Client: The target is a carrier domain-containing protein from Budviciaceae.

Target sequence: MDYLQQSKTILSGCLSVPVDRIEADSTLEGLKPGLDSVTFASIMMEVERRVKKEVPAAEWLDLETAADLARILERHGRE

Starting nanobody, numbered sequentially: QVQLVESGGGLVQPGRSLRLSCAASGYDGSMYISAWYRQAPGKQRELVASIVIGDREDYADSVKGRFTISRDNGKNTVYLQMNSLKPEDTAVYYCNVNSRRYWGQGTQVTVSS

Co-folded model of the target and the binder:
Amino acid sequence: MDYLQQSKTILSGCLSVPVDRIEADSTLEGLKPGLDSVTFASIMMEVERRVKKEVPAAEWLDLETAADLARILERHGRE
Amino acid sequence: QVQLVESGGGLVQPGRSLRLSCAASGYDGSMYISAWYRQAPGKQRELVASIVIGDREDYADSVKGRFTISRDNGKNTVYLQMNSLKPEDTAVYYCNVNSRRYWGQGTQVTVSS
């Protein structure tokens, strides 16, 4: 239901950042400077686990902020 | 800062092939998502192909079966192999690596009938 809260929860776990420090406009790079491929893949995997389908690859290019991740969750989330 | 340099474009006859390269620099070289876009005169920029970590690839319907995206981790380079080129593939081709924030100048592909 609250896709922004889900986004913050995912980023908190994957980036090892306290959830209360994440705002809608927080960037992934700002939360975790030097974001690497393994960490990015963990975010993708957790999103796809929750929405139970693969997200088209190009949508990940739109991901810069917690709000962007929330939009991906909302676009592909049901229930 | 991140810099993207596309190359490999040119003028070719229909049915021929080209291989585009995108050299990415200005970061640690971790390319977890890459894409190729193209823009013909008077048209909107459109997605052509994309690849994410784990080698999952996606293609626009108009190029599926003819174009192949790939990457070389050791060279921080993304490629687009374009086979069976058609006049409608004529455009400036641009790459993205990791983010839509950075764009190169693109490389021109012209397929003359």

Consultant: The structures and the direction of each binding change are computed predictions, unconfirmed by measurement.

Client: The first design is S30→D + R100→P. The binder's S30, in CDR1, grazes target S37, and R100, in CDR3, forms a salt bridge with target D62. Is the pair beneficial, detrimental or neutral?

Consultant: Neutral, as predicted. D30 packs and hydrogen-bonds with S37, while P100 gives up the salt bridge and only brushes target L61 and E64. Gain and loss may cancel. The starting sequence remains the baseline.

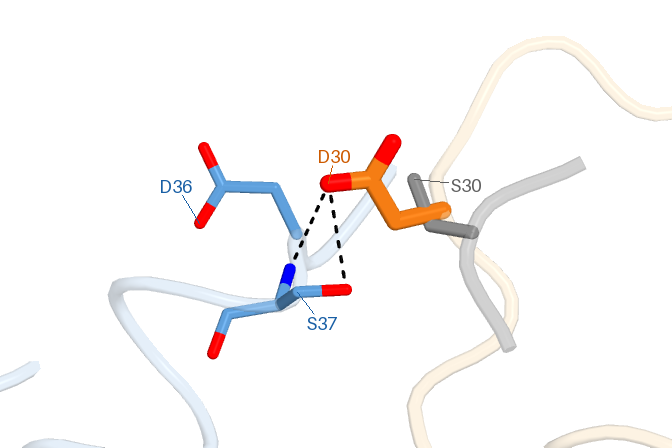
S30→D beside target D36 and S37, with the old side chain gray, the new one orange and target residues blue. Throughout, dashed lines are the polar contacts of just the one model drawn; the text counts only contacts that most of the models share.

Client: Take R56→K + R101→Y. In CDR2, R56 forms salt bridges with target E48 and E54 and hydrogen-bonds to the V55 backbone. R101 pairs with target E64. Hypothetically, would binding be better or worse?

Consultant: Worse, by prediction, with no reliable bound structure. Lysine keeps the charge but lacks arginine's broad hydrogen-bonding head, and tyrosine cannot form a salt bridge. Either could be responsible.

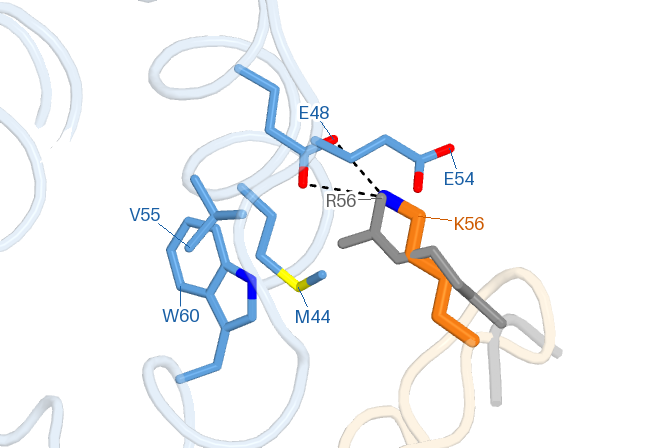
R56→K with target M44, E48, E54, V55 and W60.

Client: Does R56→Y + D58→S make the binder stickier? R56 holds those two glutamates, and D58 hydrogen-bonds to the backbone of target A57.

Consultant: No, it is predicted to be less sticky, and its placement is uncertain. Losing the positive charge beside two acids is a plausible cause, though D58 changes too.

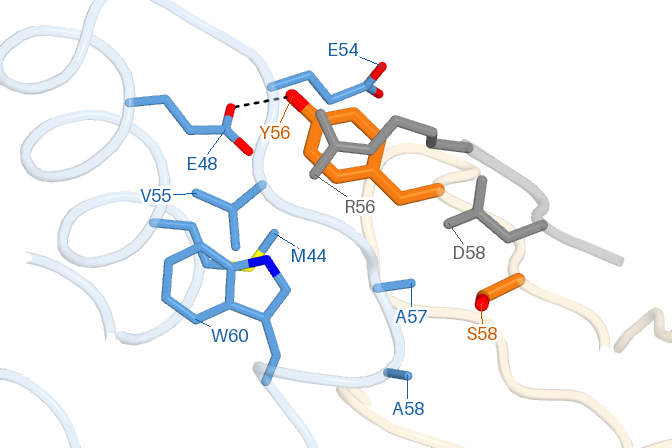
R56→Y + D58→S with target M44, E48, E54, V55, A57, A58 and W60.

Client: Tell me what I33→W + V52→Y does to affinity. I33, in CDR1, rests on target W60 and L61, and V52, in CDR2, on M44 and A57.

Consultant: It lowers predicted affinity, and no convincing complex emerges. The patch is hydrophobic, but two large rings may be more than it can accommodate.

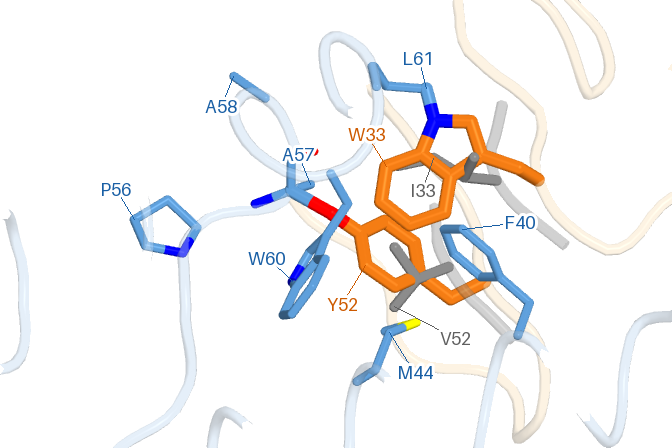
I33→W + V52→Y with target F40, M44, P56, A57, A58, W60 and L61.

Client: In CDR1, D28 just reaches target G34. Which label fits D28→P: beneficial, detrimental or neutral?

Consultant: Neutral in the prediction. Proline settles against G34, but glycine offers little surface to bury, which may explain the lack of gain. The baseline stands.

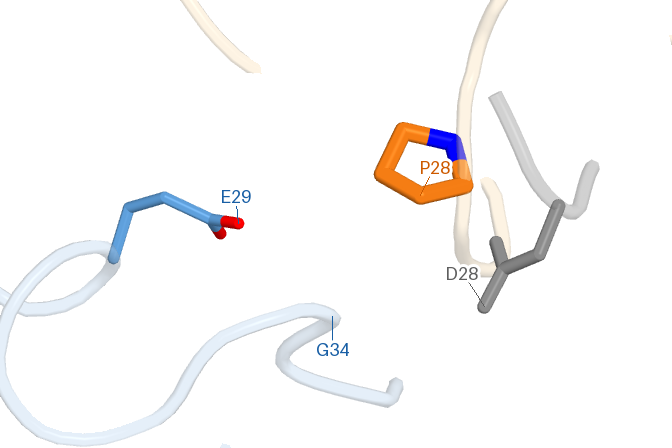
D28→P near target E29 and G34.

Client: Would S50→Y + R101→Y bind better or worse? S50, in CDR2, lies against target A58, and R101 has its salt bridge to E64.

Consultant: Worse, computationally, with no dependable binding arrangement. Tyrosine may crowd A58. However, R101→Y appears in both this setback and an earlier one, so the blame is unresolved.

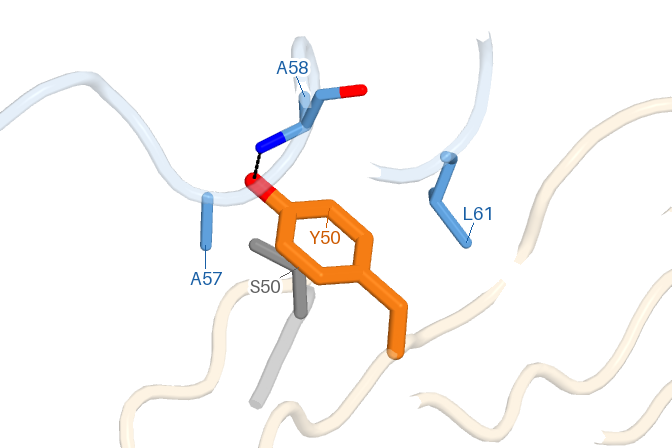
S50→Y with target A57, A58 and L61.

Client: Is I53→V + N96→E stickier? I53, in CDR2, touches S37 and A41 on a target helix, and N96, in CDR3, touches L61.

Consultant: No, it is modelled as about equally sticky, so the baseline holds. V53 keeps both contacts, while E96 hardly reaches L61, a poor partner for a charge. Binder L47 loses target A58, and binder D58 trades its hydrogen bond to A57 for packing on A58.

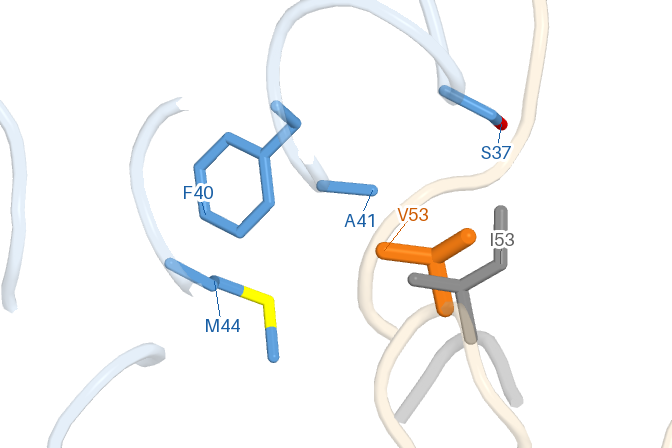
I53→V with target S37, F40, A41 and M44.

Client: What does V52→A do to affinity, given that valine contacts target M44 and A57?

Consultant: It leaves predicted affinity about unchanged. Alanine keeps A57 and loses M44, while binder R100 gains a backbone hydrogen bond with target L61. A smaller residue seems tolerable, but the baseline keeps valine.

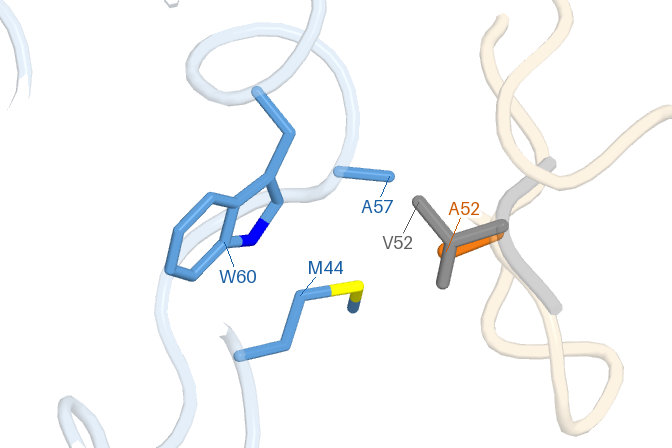
V52→A with target M44, A57 and W60.

Client: At the same spot against M44 and A57, is V52→W beneficial, detrimental or neutral?

Consultant: Detrimental, the prediction says, and the binder finds no well-defined position. Since alanine and valine both fit, tryptophan probably exceeds the available space.

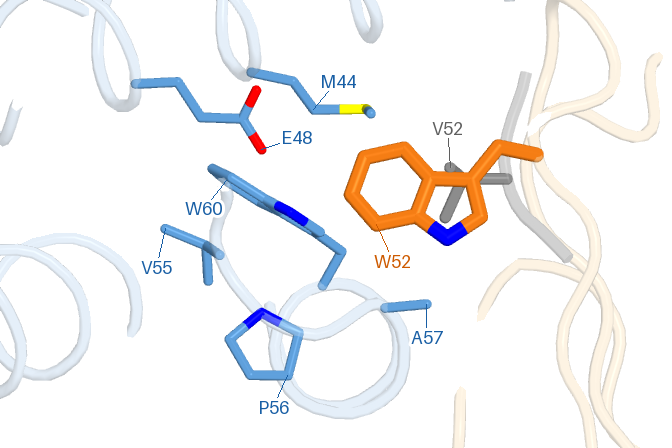
V52→W with target M44, E48, V55, P56, A57 and W60.

Client: Suppose I53→V comes alone, replacing the isoleucine on target S37 and A41. Better or worse?

Consultant: Better, as computed, and it becomes the baseline. V53 now packs against A41 and M44. The shorter branched side chain may sit more snugly on that helix, and N96→E may have masked the benefit earlier.

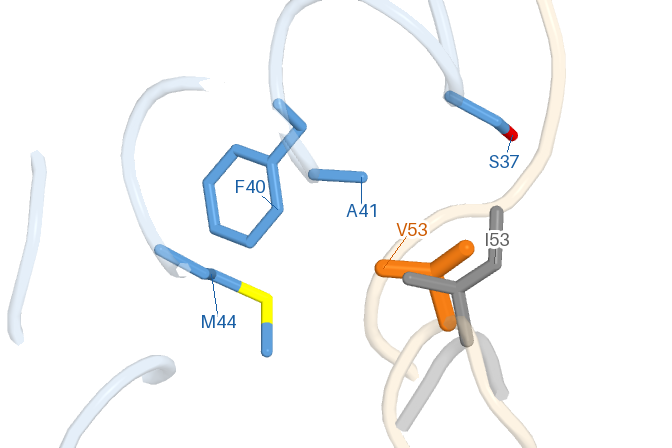
I53→V on its own, with target S37, F40, A41 and M44.

Client: On this baseline, D58 skims target P56, A57 and A58, while R100 packs on L61 and pairs with D62. Does D58→Y + R100→L make it stickier?

Consultant: No, less sticky is the prediction, without a trustworthy complex. Leucine forfeits the salt bridge, but so did proline in a design that held level. That casts some suspicion on the bulky tyrosine, without isolating it.

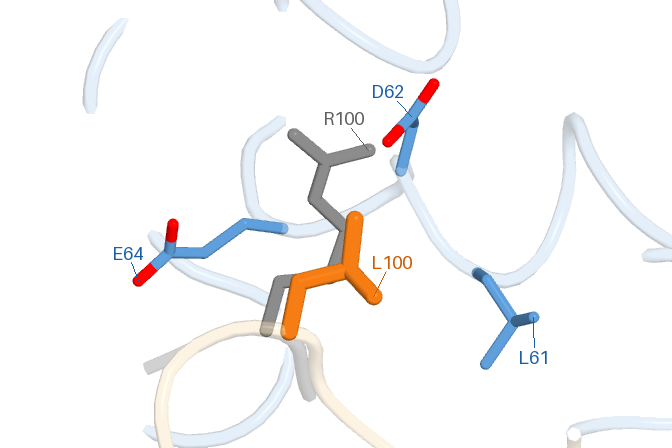
R100→L with target L61, D62 and E64.

Client: Tell me how V52→Y alone affects affinity. Valine still sits against target M44 and A57.

Consultant: It lowers expected affinity, again leaving the bound structure unresolved. Both aromatics now fare badly here, supporting a size limit. This mutation could also account for the earlier result with I33→W, leaving that tryptophan's effect unknown.

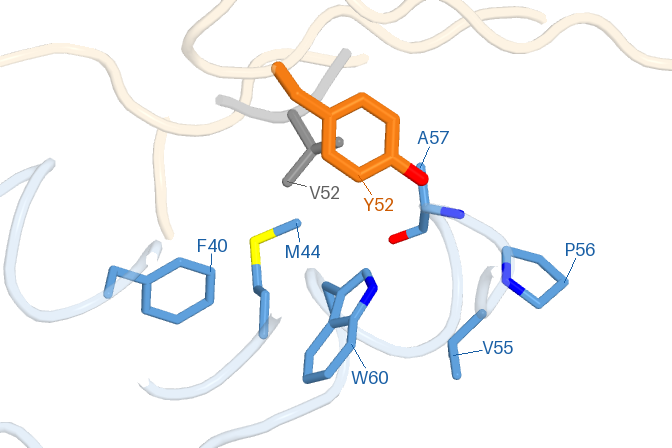
V52→Y with target F40, M44, V55, P56, A57 and W60.

Client: Choose a label for S50→L + R101→H. S50 lightly touches target A57 and A58, and R101 packs and forms a salt bridge with E64.

Consultant: Neutral, going by the prediction. L50 packs against both alanines, but H101 makes no lasting contact. Binder S99 also loses its hydrogen bond to E64, and R100 lets go of L61 and D62. Added hydrophobic contact may offset the CDR3 losses. Neither mutation is kept.

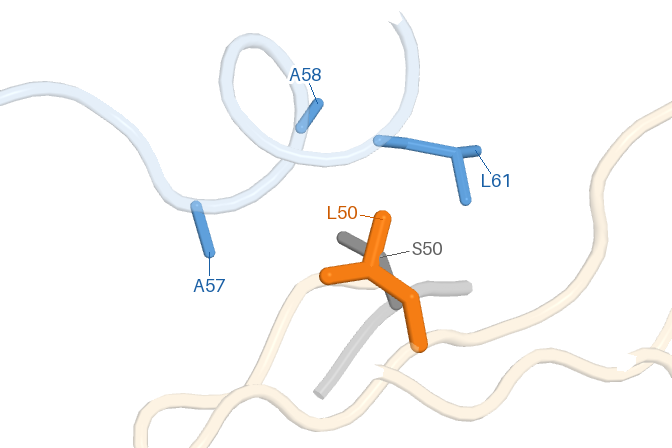
S50→L with target A57, A58 and L61.

Client: Would S50→F + R100→L be better or worse? Again S50 is near the target's two alanines, and R100 holds L61 and D62.

Consultant: Worse, as modelled. F50 reaches A57, A58 and L61, but L100 has no stable partner. Binder V52 loses A57 and S99 loses E64, despite some new contacts elsewhere. The ring may displace its neighbours, or the missing salt bridge may matter; this pair cannot separate the two.

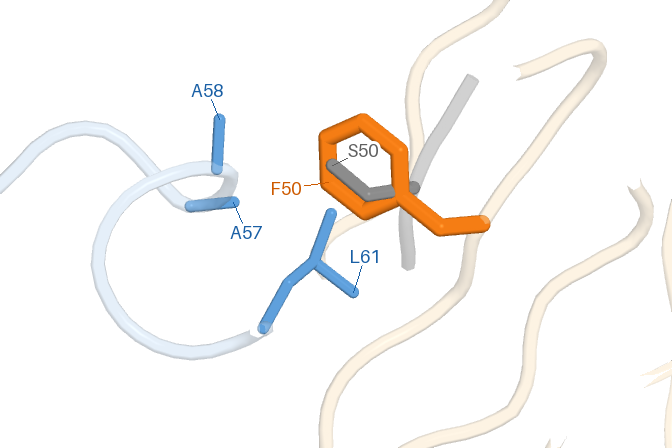
S50→F with target A57, A58 and L61.

Client: Does D28→P + I33→R make it stickier? D28 grazes target G34 and L35, and I33 packs against W60 and L61.

Consultant: Yes, it is predicted to be stickier, and both mutations join V53 in the baseline. R33 packs on target F40 and L61, hydrogen-bonds to the backbones of W60, L61 and L63, and forms a salt bridge with E64. Binder Y32 and S50 gain contacts, while CDR3 loses some.

P28 only brushes G34 and was neutral alone on the earlier baseline, so arginine is the likelier contributor. Its long stem can cover hydrophobic surface while its head reaches backbone carbonyls at the end of a target helix.

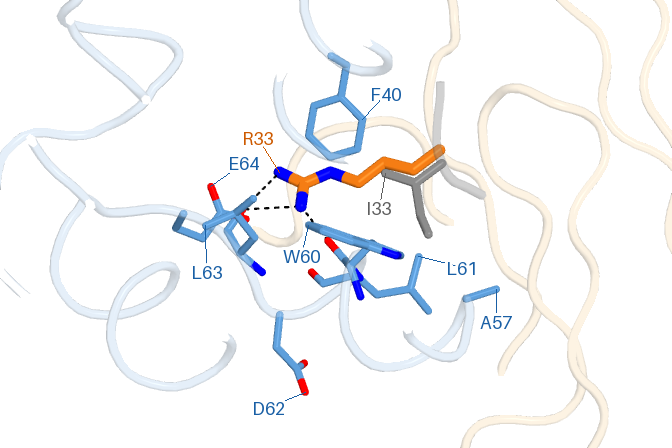
I33→R with target F40, A57, W60, L61, D62, L63 and E64.

Client: What does R56→H do to affinity? The arginine still bridges target E48 and E54 and bonds to the V55 backbone.

Consultant: It lowers computed affinity. H56 keeps no consistent contact, and binder S30 loses a hydrogen bond to target S37. Histidine is shorter and mostly uncharged, so it probably cannot span the glutamates. This single mutation shows that position 56 matters in itself.

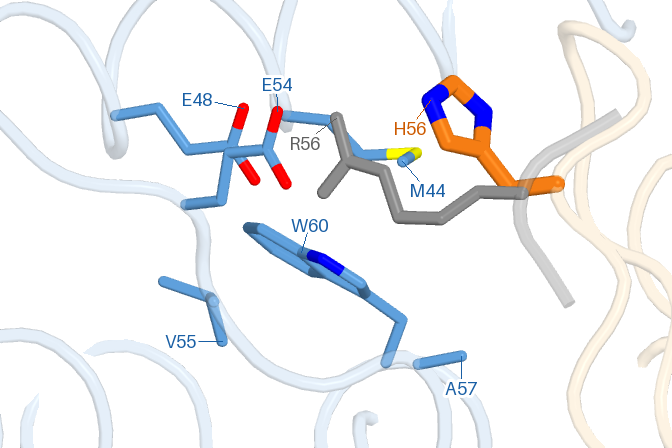
R56→H with target M44, E48, E54, V55, A57 and W60.

Client: Is S30→D + S99→T beneficial, detrimental or neutral? In this baseline, S30 hydrogen-bonds to the side chain and backbone of target S37, and S99 just reaches E64.

Consultant: Beneficial, by prediction, and both are kept. D30 retains those bonds and adds packing on target D36 and S37, while T99 only skims E29 and E64. Aspartate suits the start of a helix, where backbone NH groups are exposed. That suggests D30 helps, though neither mutation is tried alone.

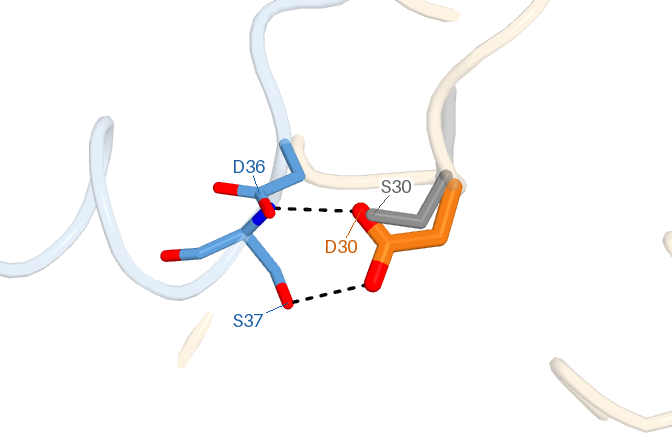
S30→D on the updated baseline, with target D36 and S37.

Client: Which design is best overall?

Consultant: That one, carrying D28→P + S30→D + I33→R + I53→V + S99→T. It is predicted to bind far better than the start, with a confidently modelled interface.

Final sequence: QVQLVESGGGLVQPGRSLRLSCAASGYPGDMYRSAWYRQAPGKQRELVASIVVGDREDYADSVKGRFTISRDNGKNTVYLQMNSLKPEDTAVYYCNVNTRRYWGQGTQVTVSS

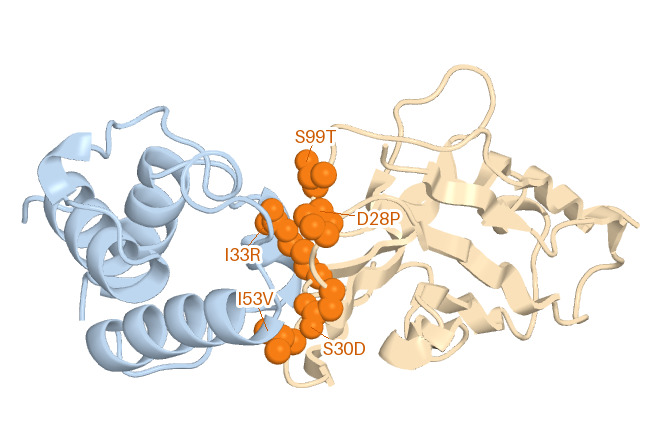
The whole final complex, with the target pale blue, the binder pale orange and the side chains that differ from the start as orange spheres.

Client: What does this target want from a binder?

Consultant: The predictions favor compact hydrophobic residues in the middle, with well-placed polar ones around them. Binder V52 and V53 share target M44, with V52 also on A57 and W60, and V53 on S37 and A41. Binder Y32 covers the target from L35 to F40, while A35, L47 and S50 gather around target L61.

They favor arginine at binder position 56 for E48 and E54, and arginine at 33 for F40, L61 and the nearby backbone; its salt bridge to E64 does not persist in the final model. Aspartate at 30 suits target S37. R100 pairs with D62, although some designs hold level without that bridge.

The clearest things to avoid are large aromatics at 52 and replacing R56. Aromatics at 50, 58 and 101 also accompany weaker predicted binding, but only in paired mutations, so that warning is less certain.